Client: What is the starting design, and how does it sit on its target?

Consultant: It is a nanobody against endoribonuclease YbeY from a Chloroflexota bacterium. Every structure and binding verdict here is a prediction, untested by experiment.

Client: These are the sequences, with residues numbered sequentially rather than by an antibody scheme.

Target: MLRRLVAFAGDVEPTLPAGDWTVTLRLTNDEQIAEIHDRFFGDPTPTDVITFPSGDALTSEEGYFGDIVVSVMTAAENAAAMQHSANREIAFLLLHGLLHLSGYDDATDGDREIMLARQSLILDLFEQAEEPDW

Nanobody: QVQLVESGGGLVQAGGSLRLSCAASGITVSTHVMGWYRQAPGKERELVAGILRGSGRTYYADSVKGRFTISRDNAKNTVYLQMNSLKPEDTAVYYCAALSAENPAGYYWGQGTQVTVSS

This is the structural model for those sequences.
Amino acid sequence: MLRRLVAFAGDVEPTLPAGDWTVTLRLTNDEQIAEIHDRFFGDPTPTDVITFPSGDALTSEEGYFGDIVVSVMTAAENAAAMQHSANREIAFLLLHGLLHLSGYDDATDGDREIMLARQSLILDLFEQAEEPDW
Amino acid sequence: QVQLVESGGGLVQAGGSLRLSCAASGITVSTHVMGWYRQAPGKERELVAGILRGSGRTYYADSVKGRFTISRDNAKNTVYLQMNSLKPEDTAVYYCAALSAENPAGYYWGQGTQVTVSS
């Protein structure tokens, strides 16, 4: 299901490259994501998603885009607050990571609103096209 | 400047067919998600059909599956909606849309074409 979402996002979002590309998704917990957050960003608090661009993105036929790390515990908390499934929230956070890797920024409230709107649009289209079980 | 120009709308009897066309300029239909949306009076604009960039994979609203077909002609930079077995509830203004790369929250929209299905 999440692999289908990544492929779908590539077929929708113009900022993602055409053709074959890969991303690594790591599902983890609040404790481990906080350790990663502290190590790489100097902030020991948990967060919902962290992205690591490849840095030297491969532009070949097998281009590697980066790593996306998601806390399933934070996703479950978010999903409970929004009254939707944890799997849907993980998908939403995965899309957030993909958009960051593709060049979106959420440094300002305005940029964040735009990015979240695009995430919601892609997820809504995915639900209509793929009818996922979440 | 992106422009999407719809044509092919009109009045048709229930059970009939229409083919809508959307001529695009300022974008390439094969590198953008293209779609058809419709809006009936007093209702929200809703997705009818879409075609993904590159692969050309298609998707449809449940209400039109099996009756409508979206397609594109890359040489003419045009998207089509073939509408068969039309019903009165298909009556709406139909809009061509392209997913905007410049405005991540938005679409480029055509001006719309009226489709009226009489019983």

Consultant: The nanobody's CDR1 touches target Val12. CDR2 meets the stretch from Phe8 to Leu16 and the helix carrying Leu125 and Glu130. CDR3 lies against Pro14, Tyr104, Ile114, Arg118 and Leu121.

Client: What does the first round, R53W in CDR2, do?

Consultant: It is predicted to destabilize the complex. Binder Arg53 hydrogen-bonds to the backbone of target Gly10, Glu13 and Leu16. Tryptophan probably cannot replace arginine's several donors, and the variant has no reliable placement.

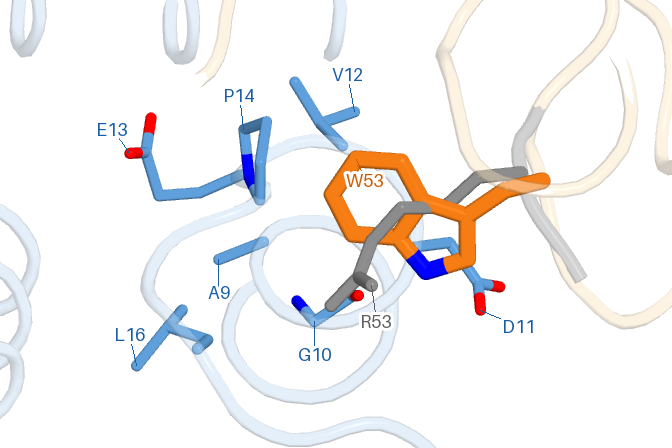
R53W overlaid on the earlier pose near Gly10, Glu13 and Leu16, with old side chains gray, new ones orange and target residues blue. These views use one predicted model apiece and draw its polar contacts as dashes; the text goes by what most predictions agree on, which may be fewer bonds.

Client: And R53Y with Y59V and N103L?

Consultant: Predicted affinity decreases, and the binding mode becomes uncertain. Losing Arg53 may again matter, but binder Tyr59 also packs against target Leu125 and Ala129, and Asn103 bonds to target Arg118, so blame cannot be assigned.

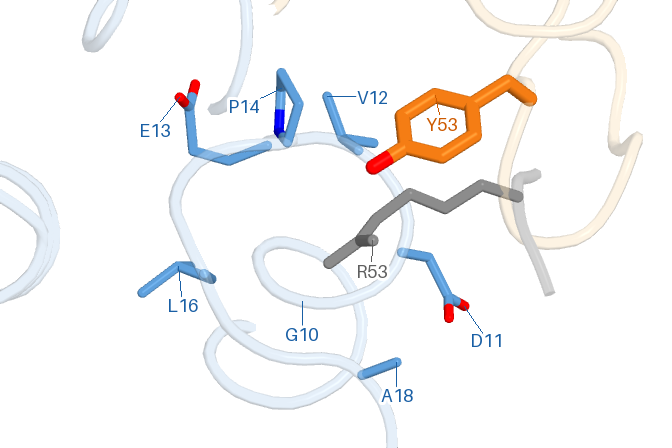
R53Y beside target Gly10, Glu13 and Leu16.

Client: What about V33L in CDR1?

Consultant: This mutation is predicted to stabilize the complex and enters the working design. Leucine touches target Val12 just as valine does; its extra carbon may fill that greasy contact better.

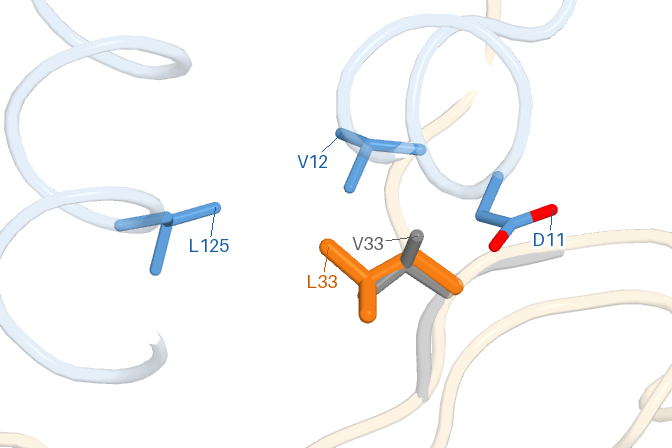
V33L near target Asp11, Val12 and Leu125.

Client: Next come L33F and, in CDR3, L99I.

Consultant: Predicted affinity increases, and both are kept. Phe33 reaches target Leu125 as well as Val12, plausibly bridging two hydrophobic patches. Ile99 retains target Leu121 and trades Val12 and Arg118 for Pro14. A salt bridge from framework Lys65 to target Glu131 disappears. Neither mutation can take sole credit.

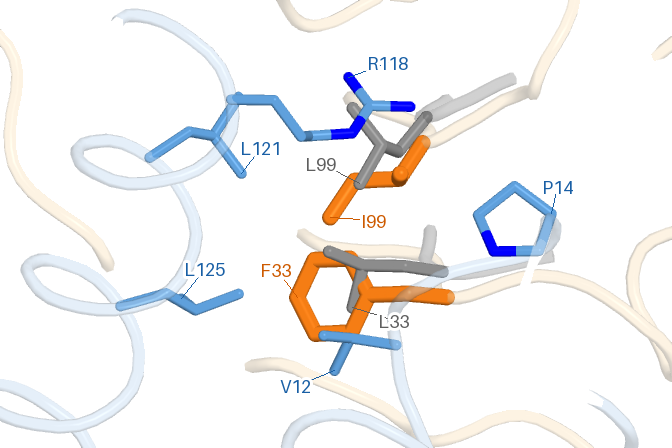
L33F and L99I among target Val12, Pro14, Leu121 and Leu125.

Client: How does N103M in CDR3 fare?

Consultant: It is predicted to destabilize the complex greatly. Met103 rests against target Tyr104, but the backbone hydrogen bond to Arg118 goes, as do bonds from binder Arg53, Ser100 and Pro104. Asparagine may help hold the loop in its bonding shape.

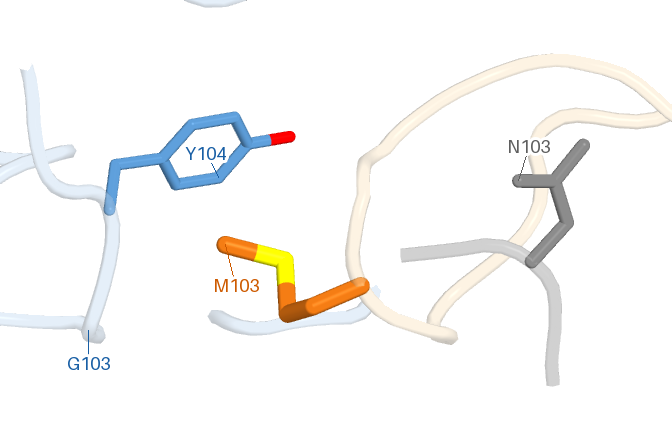
N103M near target Gly103 and Tyr104, with the old binder overlaid on the new pose.

Client: And I99V?

Consultant: Predicted affinity decreases sharply. Ile99 nestles against target Pro14 and Leu121, whereas the valine variant finds no dependable pose. One carbon fewer may leave this hydrophobic spot underfilled.

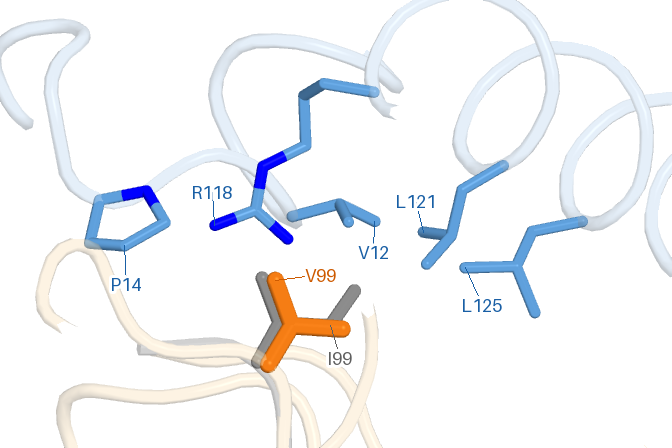
I99V near target Val12, Pro14 and Leu121.

Client: What happens with R57Y in CDR2 and A105L in CDR3?

Consultant: Together they are predicted to destabilize the complex severely, leaving its arrangement unclear. Tyrosine cannot keep Arg57's salt bridge to target Glu130, and leucine may be too large where Ala105 meets target Ile114. Either could contribute.

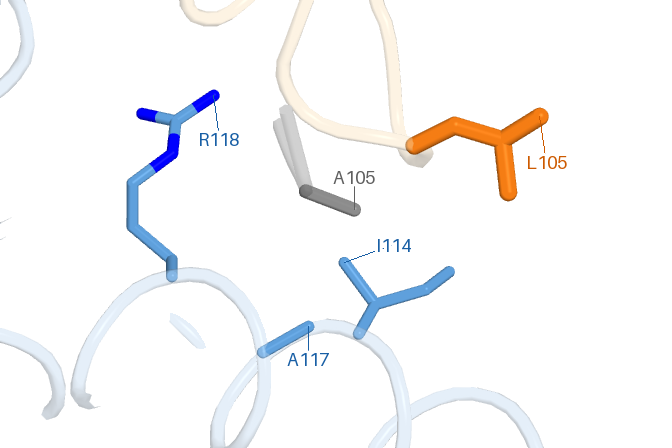
A105L beside target Ile114, Ala117 and Arg118.

Client: How about Y59W, P104K and Y107Q?

Consultant: Predicted affinity decreases steeply, with no trustworthy pose. In the working design, Tyr59 contacts target Phe8, Ala129 and Glu130, Pro104 sits against target Tyr104 and Ile114, and Tyr107 covers Leu121. Added bulk at the first site or polar side chains at the others could be responsible.

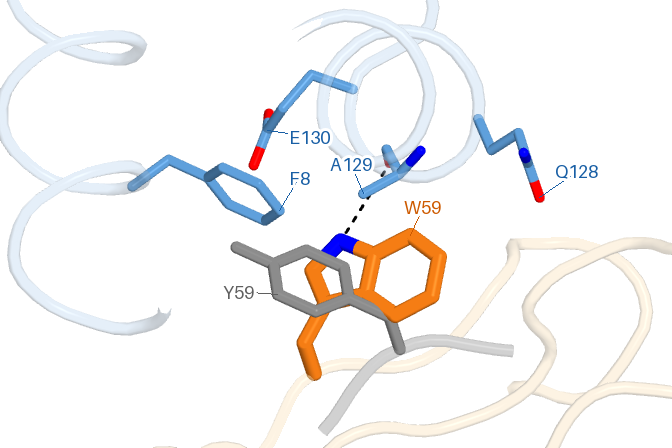
Y59W near target Phe8, Ala129 and Glu130.

Client: And R53T with I99Y?

Consultant: The pair is predicted to destabilize the complex strongly, and its docking is unresolved. Threonine is probably too short for Arg53's backbone partners, while tyrosine may crowd target Pro14 and Leu121.

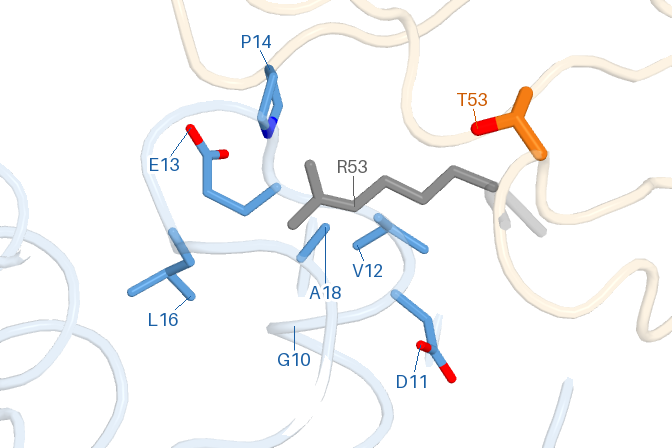
R53T overlaid on the earlier pose near target Gly10, Glu13 and Leu16.

Client: What do G54N in CDR2 and S100T and Y107I in CDR3 give?

Consultant: Predicted affinity increases, and all three join the working design. Gly54 has no lasting contact, but Asn54 hydrogen-bonds to target Asp11 and the Gly10 backbone and touches Ala18. Neighboring Ser55 now bonds to Asp11 too. Thr100 keeps the backbone bond to target Arg118, and Ile107 still meets Leu121. The new polar network is the likeliest explanation, though this round does not isolate it.

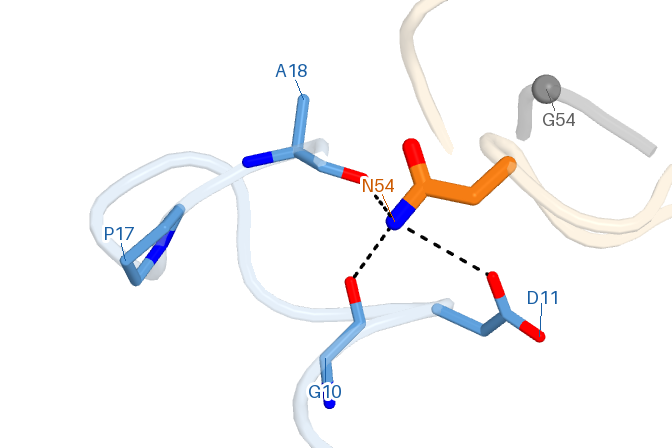
G54N beside target Gly10, Asp11 and Ala18.

Client: What about L52F and Y59F, both in CDR2?

Consultant: Predicted affinity is essentially unchanged, so the working design stays. Phe52 adds target Val12 to leucine's contacts with Phe8 and Asp11. Phe59 lacks the hydroxyl and loses the hydrogen bond to target Glu130. Arg57 gains a salt bridge to Asp11, while Asn54 and Ser55 lose backbone bonds there. Gains and losses may cancel.

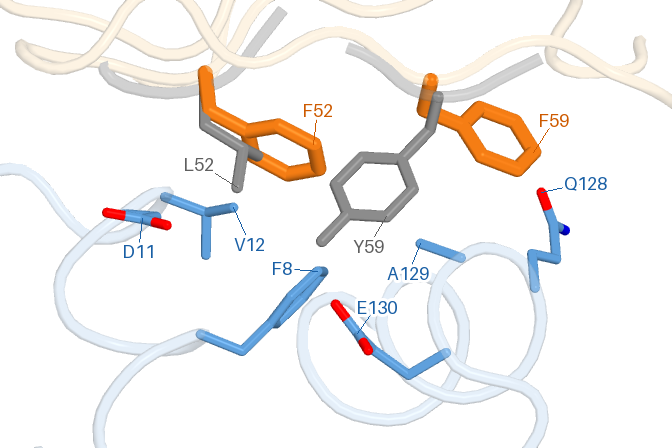
L52F and Y59F near target Phe8, Val12, Ala129 and Glu130.

Client: And L52V with R57H?

Consultant: The complex is predicted to be about as stable, and neither is adopted. Val52 keeps target Asp11 but loses Phe8, and His57 gives up the Glu130 salt bridge, which therefore seems dispensable. Asn54 and Ser55 also shed bonds, while Arg53 gains one to the target's Pro17 backbone. The contacts do not readily explain the tie.

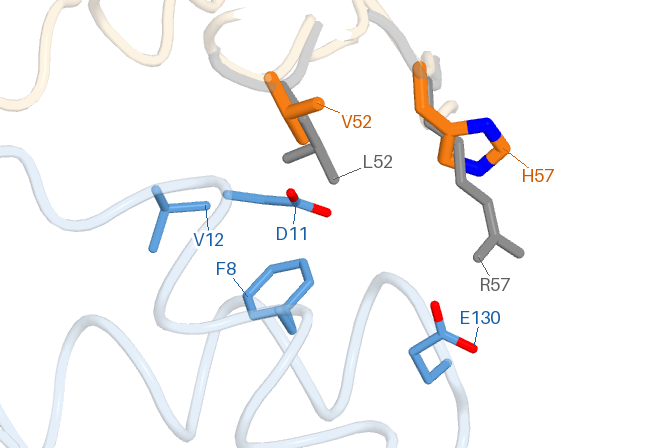
L52V and R57H near target Phe8, Asp11 and Glu130.

Client: What does A105S do?

Consultant: Predicted affinity holds about level, so alanine remains. Serine touches target Ile114 as alanine does, presumably because it is similarly small.

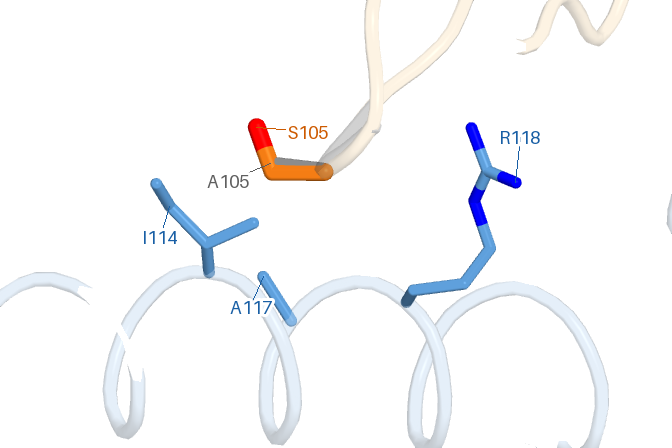
A105S beside target Ile114, Ala117 and Arg118.

Client: How do F33D, L52N and N54G fare?

Consultant: They are predicted to destabilize the complex greatly, and no convincing pose emerges. Aspartate puts a charge where Phe33 meets target Val12 and Leu125, asparagine replaces leucine against Phe8, and glycine removes Asn54's bonding side chain. Any of these could hurt.

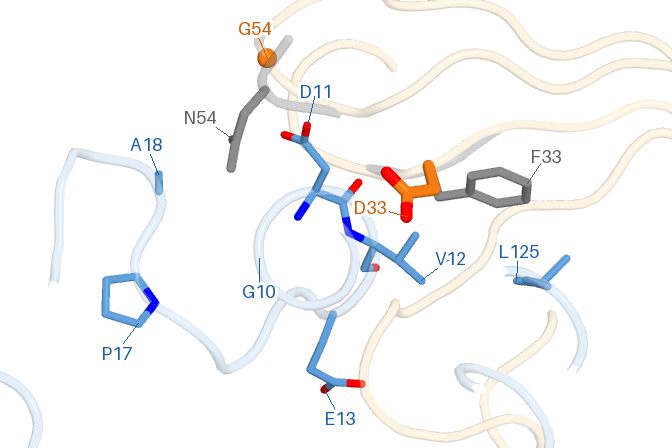
F33D and N54G overlaid on the earlier pose near target Gly10, Asp11, Val12 and Leu125.

Client: And F33P, N54G and I99L?

Consultant: Predicted affinity decreases by a wide margin. Pro33 keeps target Val12 but misses Leu125. Gly54 makes no stable contact, and the bonds from Ser55 to target Asp11 and Thr100 to Arg118 vanish. Leu99 still packs against target Val12 and Leu121 and adds Pro14, so the other two mutations look more suspect.

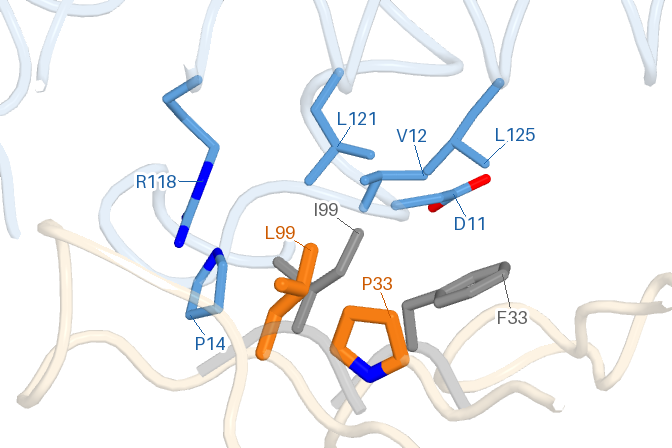
F33P and I99L among target Val12, Pro14, Leu121 and Leu125.

Client: What about A105P?

Consultant: It is predicted to destabilize the complex severely. Ala105 lies against target Ile114, but with proline the nanobody cannot be placed confidently. Proline restricts the backbone and lacks an amide hydrogen, so it may distort CDR3.

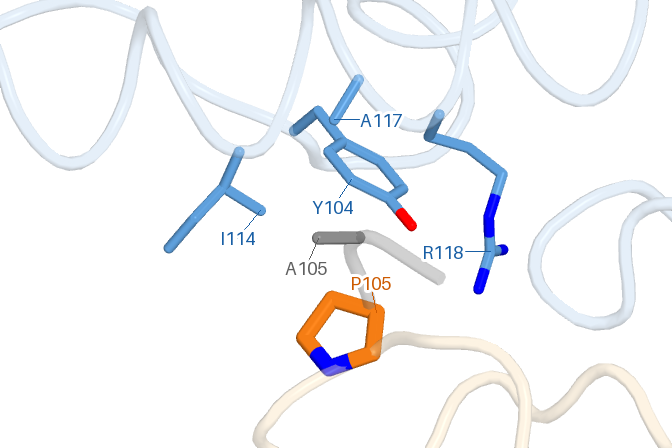
A105P overlaid on the earlier pose near target Tyr104, Ile114 and Arg118.

Client: Which design is best overall?

Consultant: The working design from round ten, carrying V33F, G54N, L99I, S100T and Y107I relative to the start. Its predicted affinity is far higher, and its interface is modelled with confidence.

Final sequence: QVQLVESGGGLVQAGGSLRLSCAASGITVSTHFMGWYRQAPGKERELVAGILRNSGRTYYADSVKGRFTISRDNAKNTVYLQMNSLKPEDTAVYYCAAITAENPAGIYWGQGTQVTVSS

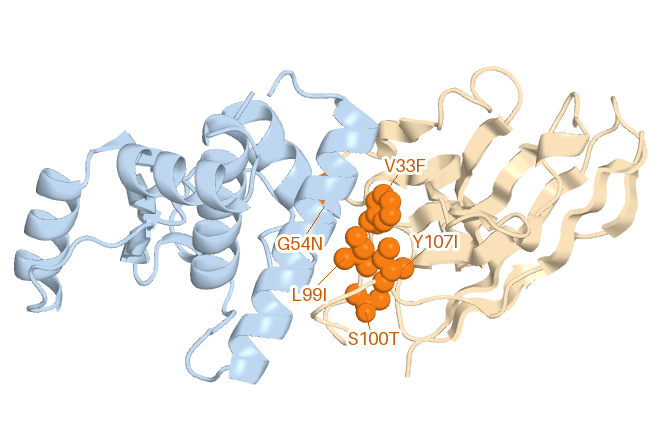
The final complex, with the target pale blue, the nanobody pale orange and the mutated side chains as orange spheres.

Client: So what does this target want from a binder?

Consultant: The predictions favor hydrogen-bond donors around target Gly10 to Leu16, supplied by binder Arg53, Asn54 and Ser55. They favor hydrophobic cover for target Val12, Leu121 and Leu125: a large side chain such as phenylalanine at binder position 33, isoleucine or leucine at 99, and isoleucine or tyrosine at 107.

CDR3 appears to need its backbone bonds to target Arg118, with Asn103 and Pro104 retained and alanine or serine at 105. Positions 52, 57 and 59 tolerate some substitutions, at least in the pairs tried.

The predictions argue against replacing Arg53, shortening Ile99 to valine, and placing methionine at 103 or proline at 105. Polar or charged residues on the hydrophobic contacts also look unfavorable, though that evidence comes from combined mutations.